The target is a UspA domain-containing protein from land plants (Embryophyta).

Target sequence: MDGERYIGVALDYSPSSRYALKWSIKNVLRENDHLIIVVVNKDNLLEGGQPALWEASGTPLIPLQEAENIIYQQNYQLTIDEELKTVLHEAVAKKIVVVFKVYWGDAKEKLCSSVVDVPLDYLVMGCRGLSSIKRAFMGSVSNYVVNNVPCPVTIVKLPPS

Starting minibinder sequence: MSKLEEYSAQAMASVLLQKATLKAKNKKEAEKIAKEYLKEYKKKYPEKDDKYWEQVLELILSN

The predicted pose of the binder on its target:
Amino acid sequence: MDGERYIGVALDYSPSSRYALKWSIKNVLRENDHLIIVVVNKDNLLEGGQPALWEASGTPLIPLQEAENIIYQQNYQLTIDEELKTVLHEAVAKKIVVVFKVYWGDAKEKLCSSVVDVPLDYLVMGCRGLSSIKRAFMGSVSNYVVNNVPCPVTIVKLPPS
Amino acid sequence: MSKLEEYSAQAMASVLLQKATLKAKNKKEAEKIAKEYLKEYKKKYPEKDDKYWEQVLELILSN
């Protein structure tokens, strides 16, 4: 009997990842679950150019309320647009604990790391990300993660236009 | 302290340590600079009470 589940959703702000997040809140997440939004930044835009404190294991868990504050967005290199804010507030209304975990580096490597670091009980991903090859049914990041993580993974297909 | 307040304190301590580490030569100096940042940030966030900032300080000092 578990009282808390740690459900990760990979977010790179692509249509597929945004849809997967919304789908997860509707279909997977329940009251008292932790929704862990995992973001991997390609470039370190932090001052100094030196390895950040978070380069190895990412940030601690950042509650949504804090992530909506500009100081956290600036210091964690995190973006929350109005569409995302609306979706996440729906999760809060369902009494889901919404937190962010931010990494810098290679998306496929860091997403796999997040499964161990948090740890995640379950991971949801979109079918393709921003940099996916258009001919591929599944992007290289999602394909890699499905084959390399020790937790269940759901790949959510973006419905046809 | 609620679970969300615990996460918040961890996130704040991490921000202050990251900023301090960029300027410090060693761990002792980083802690000193992080405490100075804490004093500054406490003024910016009056809605956070003293217990919250005590937790943030403990996290800075424990690394």

Every structure and every shift in binding described here is a computed prediction, with no measurement to confirm it.

## Variant 1

We begin with three substitutions in the binder's first helix: Leu4 to Ile, Tyr7 to Ile and Gln10 to Phe. On the target, Leu4 rests against Val97, Gln10 grazes Pro60, and Tyr7 hydrogen-bonds to His34 while contacting Leu61, Pro63 and Val99.

With these changes, the binder is predicted to bind far less tightly, and no reliable bound arrangement emerges. Losing the well-connected tyrosine is a plausible cause, though we cannot separate the three. The starting design remains our parent sequence.

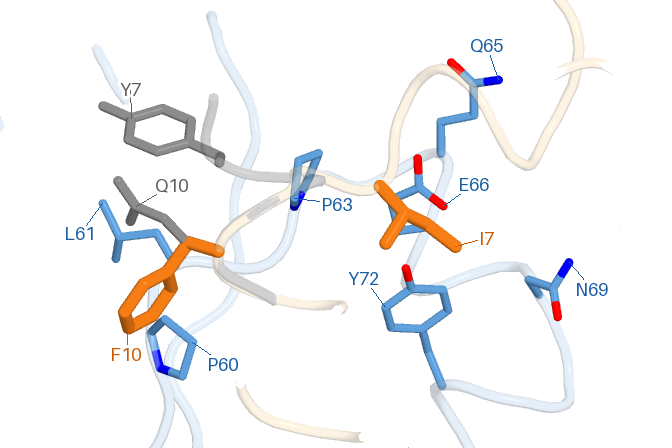
Tyr7 to Ile and Gln10 to Phe are overlaid on the parent's pose, with old side chains gray, new ones orange, and target residues, including Pro60, Leu61 and Pro63, blue. These views use one predicted model apiece and draw its polar contacts as dashes; the discussion ignores those that don't recur across predictions.

## Variant 2

Next comes binder Gln10 to Glu alone, at the light contact with target Pro60.

In the prediction, this binder grips the target much worse, with no dependable placement. The swap adds negative charge while nearly preserving shape, but so faint a contact does not explain the loss.

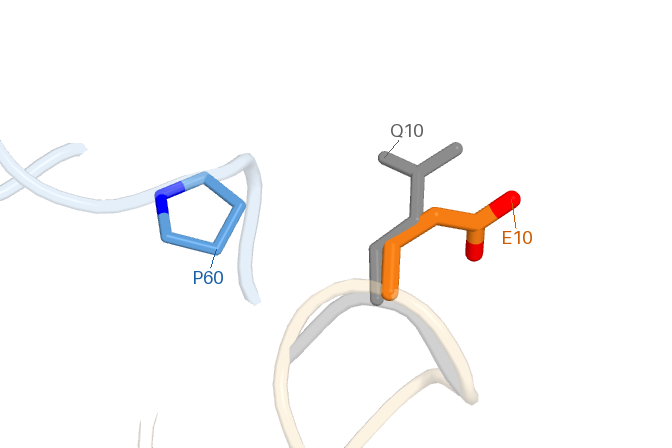
Gln10 to Glu is overlaid on the parent's pose beside target Pro60.

## Variant 3

Now take binder Ala11 to Ile, Met12 to Phe and Leu22 to Phe. Ala11 sits against target Ile62 and Tyr76, with a backbone hydrogen bond to the latter. Met12 meets target Tyr72, and Leu22 skims target Glu47 and Gln50.

Computed binding deteriorates sharply, leaving the complex uncertain. Extra bulk may keep the helix from seating, although no single substitution can be blamed.

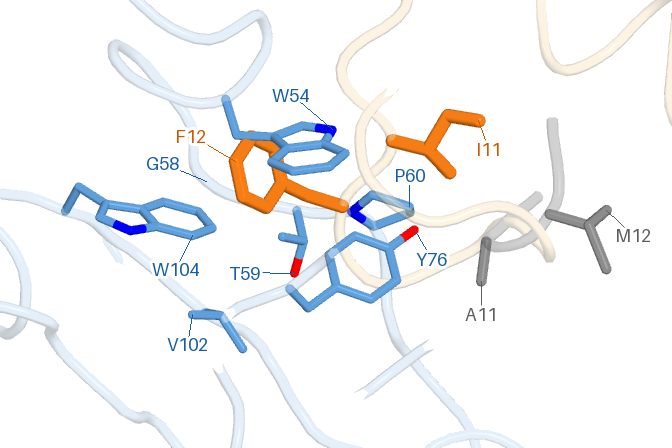
Ala11 to Ile and Met12 to Phe are overlaid on the parent's pose, with target Trp54, Pro60 and Tyr76.

## Variant 4

Here the binder changes Gln10 to Tyr, Ser14 to Thr and Tyr45 to Glu. Gln10 brushes target Pro60, while Ser14 contacts that proline and hydrogen-bonds to target Trp54. Tyr45, in a loop, leans on target Ile71.

The bottom line is much poorer predicted binding. Tyr10 and Thr14 both lie against the proline, but the bond to Trp54 disappears, and Glu45 gives up Ile71, merely grazing target Asn69. Those losses may outweigh what the new ring adds.

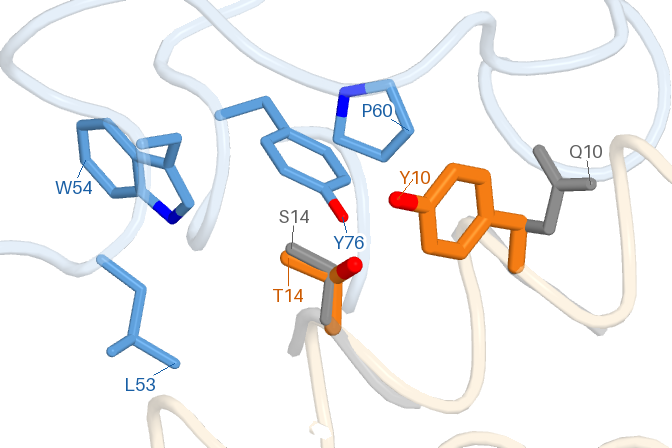
Ser14 to Thr and Gln10 to Tyr appear with target Trp54, Pro60 and Tyr76.

## Variant 5

Consider binder Met12 to Leu, where the methionine lies against target Tyr72.

This variant's predicted affinity is higher than the parent's, so it becomes the parent sequence. Leu12 makes a backbone hydrogen bond to Tyr72, and binder Val15 gains contact with target Ile71 and Tyr72. Binder Ser14 switches its hydrogen bond from target Trp54 to Tyr76, while binder Ala11 loses its bond to Tyr76 and binder Gln18 its packing against target Leu53. The benefit may come from a small resettling of the whole helix.

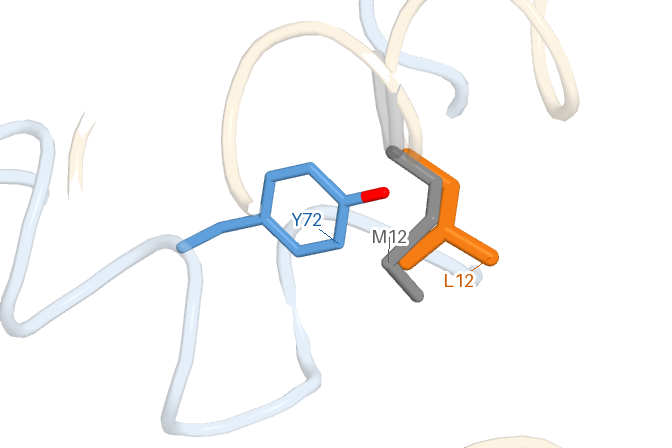
Met12 to Leu is shown beside target Tyr72.

## Variant 6

On that parent, we have Ser8 to Ala, Leu12 back to Met, and Val15 to Leu. Ser8 hydrogen-bonds to target Glu66, and Leu12 has its backbone bond to target Tyr72. Val15 touches target Ile71, Tyr72, Asn75 and Tyr76, with a backbone bond to the last.

This binder is modelled to grip the target better, and it is carried forward as the parent sequence. Ala8 touches Glu66 without the hydrogen bond, Met12 lies against Tyr72, and Leu15 keeps the valine's partners except Ile71. Binder Ala11 and Ser14 recover their original hydrogen bonds. Alanine and leucine favor helices more than serine and valine do, so a steadier helix may contribute, but the credit belongs to the set.

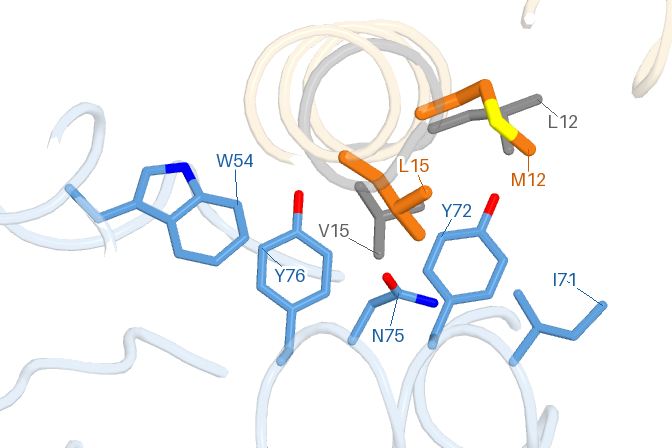
Val15 to Leu and Leu12 to Met are shown with target Tyr72, Asn75 and Tyr76.

## Variant 7

The next binder carries Ser14 to Trp, Tyr41 to Ile and Tyr45 to Met. Ser14 bonds to target Trp54 beside Pro60. Tyr41, in the second helix, contacts target Ile71, and Tyr45 now only skims target Asn69 and Ile71.

Predicted binding deteriorates. Trp14 keeps Pro60, Ile41 keeps Ile71 and Met45 brushes Asn69, but the hydrogen bond to Trp54 is gone, which may account for part of the decline.

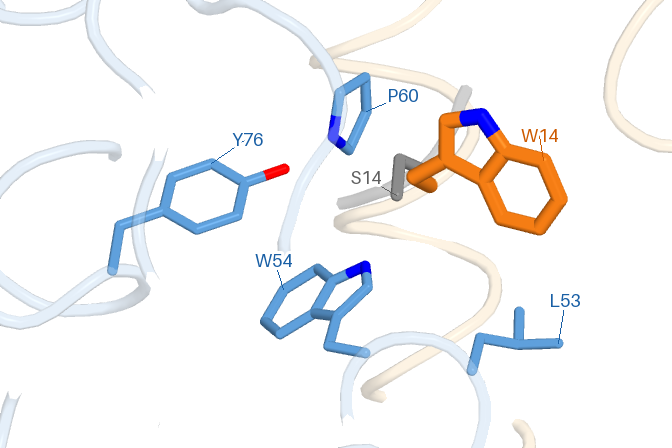
Ser14 to Trp appears among target Leu53, Trp54, Pro60 and Tyr76.

## Variant 8

Now look at binder Ala11 to Ile, Leu15 to Asp and Leu61 to Lys. Ala11 meets target Ile62, and Leu15 covers target Tyr72, Asn75 and Tyr76. Both have backbone bonds to Tyr76. The binder's Leu61, in its third helix, makes no lasting contact.

The upshot is far poorer computed binding. Ile11 touches target Pro60, Ile62, Tyr72 and Tyr76, and Asp15 hydrogen-bonds to Tyr76, yet binder positions 12 and 15 both lose Tyr72. Crowding and a charge against an aromatic surface are both plausible costs.

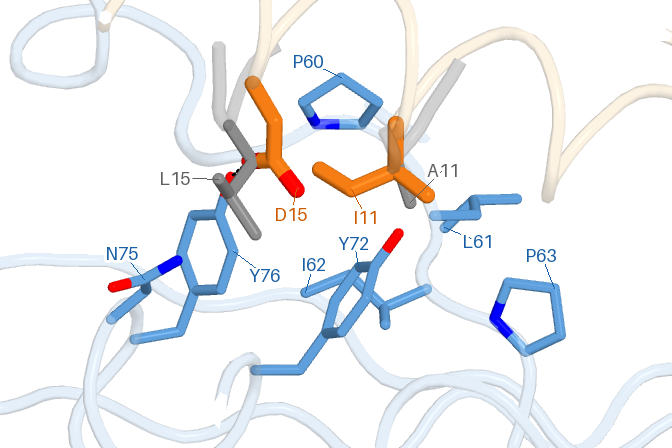
Ala11 to Ile and Leu15 to Asp are drawn with target Ile62, Tyr72 and Tyr76.

## Variant 9

This variant combines binder Ala8 to Ser, Ala11 to Leu and Met12 to Tyr. The old residues rest against target Glu66, Ile62 and Tyr72, respectively.

Its expected affinity is far lower than the parent's, and its position on the target is unresolved. Earlier parents accommodate Ser8, so suspicion falls on the larger side chains at 11 and 12.

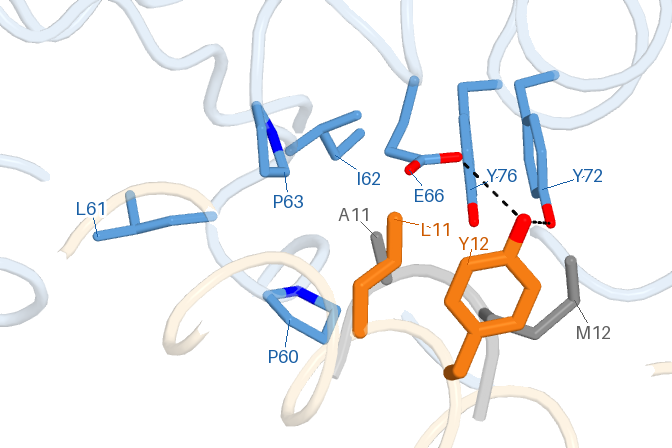
Ala11 to Leu and Met12 to Tyr appear with target Ile62, Tyr72 and Tyr76.

## Variant 10

Take binder Ala11 to Phe by itself. The alanine contacts target Ile62 and makes a backbone bond to target Tyr76.

With this substitution, the binder is predicted to bind much less tightly, and no convincing complex forms. We can assign this loss to position 11, where a space suited to a methyl group probably cannot hold a ring.

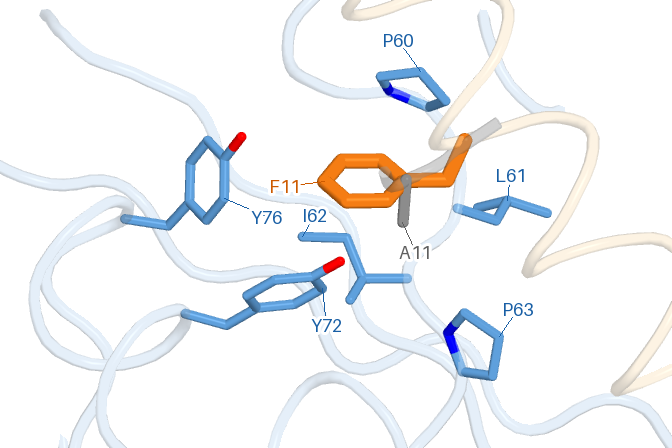
Ala11 to Phe is shown among target Pro60, Ile62 and Tyr76.

## Variant 11

Next are binder Gln10 to Glu, Gln18 to Gly and Thr21 to Tyr. Gln10 grazes target Pro60, and Thr21 has no steady partner. Gln18 lies against target Pro51, Leu53 and Trp54, hydrogen-bonding to the Leu53 backbone.

The modelled grip is about the same, and the parent sequence stays. Gly18 gives up most of the glutamine's contact, but Tyr21 reaches Leu53 and may compensate. Notice that Glu10, so costly in variant 2, is tolerated here and still skims Pro60. Its effect seems to depend on the surrounding sequence.

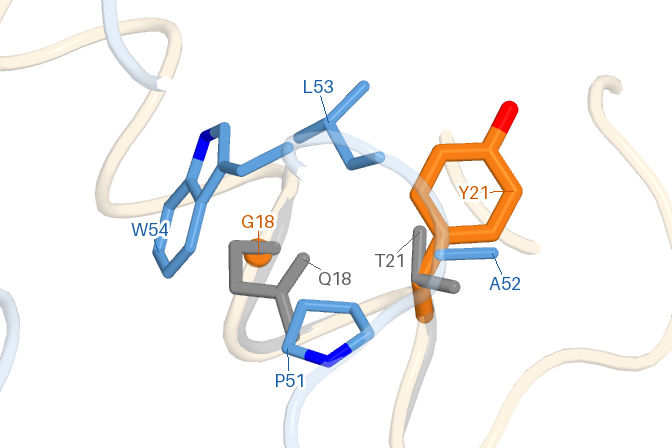
Gln18 to Gly and Thr21 to Tyr are drawn with target Pro51, Leu53 and Trp54.

## Variant 12

Here binder Gln18 to Gly comes with Leu4 to Glu and Thr21 to Arg. Leu4 contacts target Pro63 and Val97, Gln18 holds the patch around target Leu53, and Thr21 has no regular contact.

Computed binding deteriorates greatly. Arg21 reaches Leu53, but Glu4 keeps only Val97, and binder Leu15 leaves target Tyr72 and Tyr76 while gaining Trp54. Since the previous variant tolerates Gly18, the new charged residues are likelier causes, perhaps especially glutamate on a nonpolar patch.

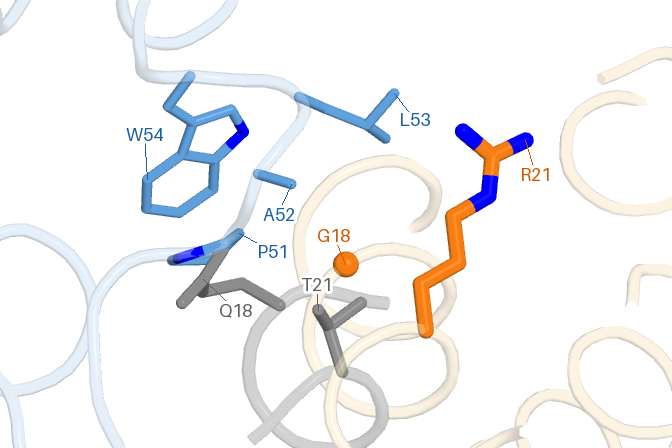
Gln18 to Gly and Thr21 to Arg appear beside target Pro51, Leu53 and Trp54.

## Variant 13

Now we have binder Ala11 to Ile alone, replacing the methyl group beside target Ile62 and Tyr76.

The bottom line is much poorer predicted binding, with no trustworthy bound geometry. Isoleucine is both bulkier and less favorable in a helix. Together with the phenylalanine result, this suggests a tight size limit.

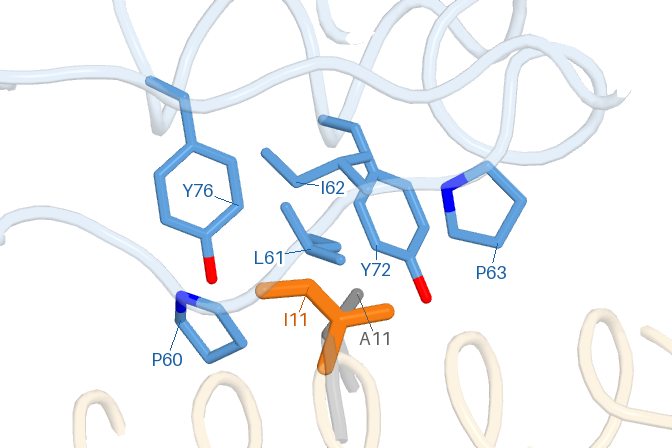
Ala11 to Ile is shown among target Pro60, Ile62 and Tyr76.

## Variant 14

This binder has Ser14 to Asp, Leu15 to Ile and Gln18 to Phe. The old residues hydrogen-bond to target Trp54, Tyr76 and Leu53, respectively, the latter two bonds involving backbone atoms.

Its predicted affinity is lower than the parent's. Asp14 bonds to both Trp54 and Tyr76, and Ile15 and Phe18 retain much of the packing. However, the backbone bonds vanish, and binder Met12 loses target Tyr72 as binder Ala11 gains it. The aspartate's new bond apparently cannot offset the other changes.

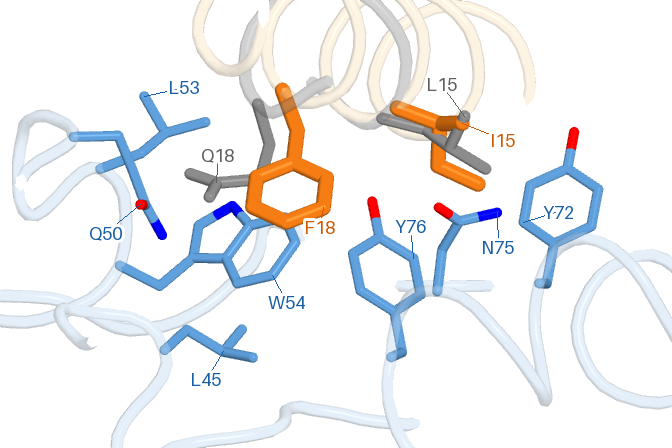
Leu15 to Ile and Gln18 to Phe are drawn with target Leu53, Trp54, Tyr72 and Tyr76.

## Variant 15

Consider binder Leu4 to Phe, where the leucine nestles against target Pro63 and Val97.

The binder is expected to bind far less tightly. Phe4 retains both partners, and binder Gln18 even gains a hydrogen bond to the backbone of target Gln50. The contacts do not explain this result, though a flat ring may fit less comfortably than leucine.

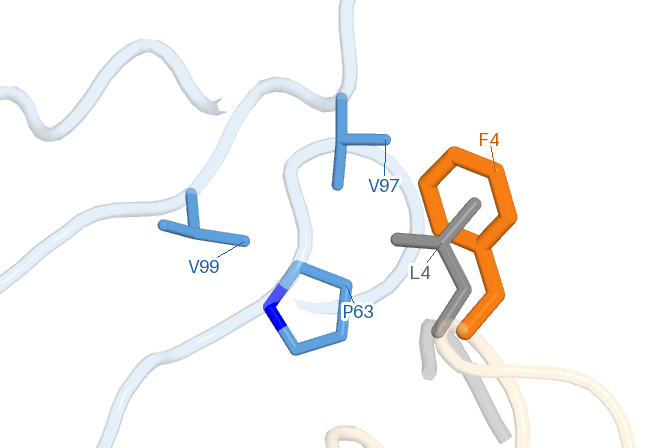
Leu4 to Phe appears with target Pro63, Val97 and Val99.

## Variant 16

We move to the binder's third helix for Tyr52 to Leu. This tyrosine only brushes target Tyr72.

In the model, this binder grips the target much worse. Leu52 has no persistent target contact, but that small change hardly explains the drop. The tyrosine might instead support the binder's own fold.

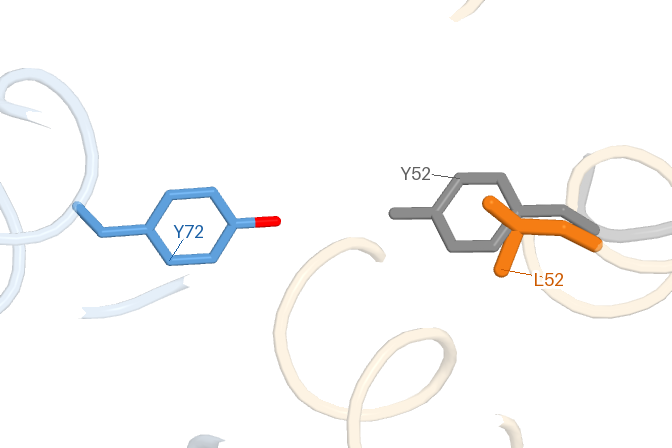
Tyr52 to Leu is shown with target Tyr72.

## Variant 17

Back in the binder's first helix come Ala11 to Phe, Ser14 to Ile and Gln18 to Tyr. On the target, the alanine meets Ile62 and Tyr76, the serine Trp54 and Pro60, and the glutamine Pro51, Leu53 and Trp54.

Predicted binding deteriorates severely, and the binder finds no clear seat. Phe11 alone has a similar effect, so we learn little about its companions.

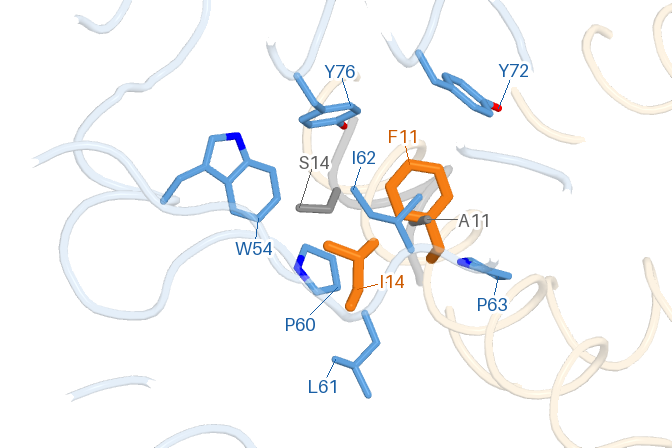
Ala11 to Phe and Ser14 to Ile appear among target Trp54, Pro60, Ile62 and Tyr76.

## Variant 18

Now take binder Leu4 to Glu, Ser14 to Asn and Leu15 to Asp. Leu4 covers target Pro63 and Val97, Ser14 bonds to target Trp54, and Leu15 lies across target Tyr72, Asn75 and Tyr76.

The result is far poorer computed binding, without a well-defined complex. Replacing both leucines with acids probably sacrifices hydrophobic packing and makes water harder to shed, though Asn14 may also contribute.

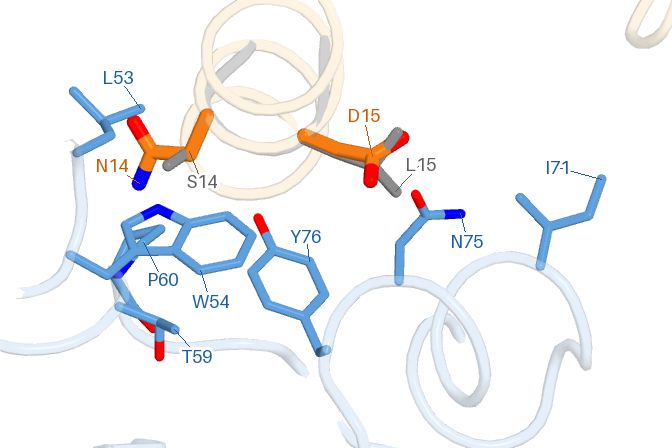
Leu15 to Asp and Ser14 to Asn are overlaid on the parent's pose near target Trp54, Asn75 and Tyr76.

## Variant 19

Here is binder Gln18 to Tyr alone. The glutamine contacts target Pro51, Leu53 and Trp54 and bonds to the Leu53 backbone.

This variant's predicted affinity is about the same as that of the parent sequence, which is retained. Tyr18 rests against target Leu46, Pro51 and Trp54 and bonds to the backbone of target Glu47. It seems to trade one set of interactions for a comparable one.

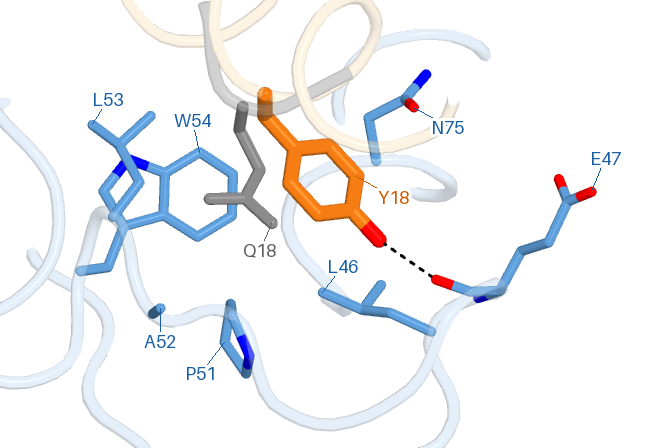
Gln18 to Tyr is drawn with target Leu46, Glu47, Pro51 and Trp54.

## What the target wants

The best design overall is variant 6, predicted to bind far better than the start. Because Met12 is restored, its net substitutions are just Ser8 to Ala and Val15 to Leu.

Final sequence: MSKLEEYAAQAMASLLLQKATLKAKNKKEAEKIAKEYLKEYKKKYPEKDDKYWEQVLELILSN

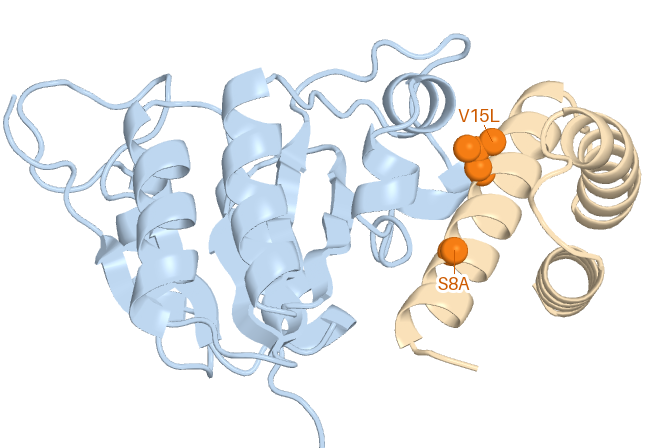
The final complex shows the target in pale blue and the binder in pale orange, with Ser8 to Ala and Val15 to Leu as orange spheres.

The predictions favor an interface carried by the binder's first helix. At one end, Leu4 fits target Pro63 and Val97, and Tyr7, never changed alone, supplies an aromatic ring and a hydrogen bond to target His34. In the middle, they favor a tiny Ala11 against target Ile62 and a small, polar Ser14 bonding to target Trp54. The preferred combination also has helix-forming Ala8, with nonpolar Met12 and Leu15 covering the target's Tyr72 and Tyr76 surface.

Around this core, binder Lys3 and Lys48 form salt bridges with target Glu4 and Glu66, respectively, and binder Tyr41 meets target Ile71, though their individual contributions are untested. Binder position 18 is more forgiving, accepting glutamine or tyrosine.

Above all, the predictions argue against enlarging binder Ala11. They also disfavor phenylalanine at 4, leucine in place of Tyr52 and, on the evidence of combined substitutions only, acids at 4 or 15. This target appears to reward side chains that fit closely, and added bulk or extra contacts alone do not ensure better predicted binding.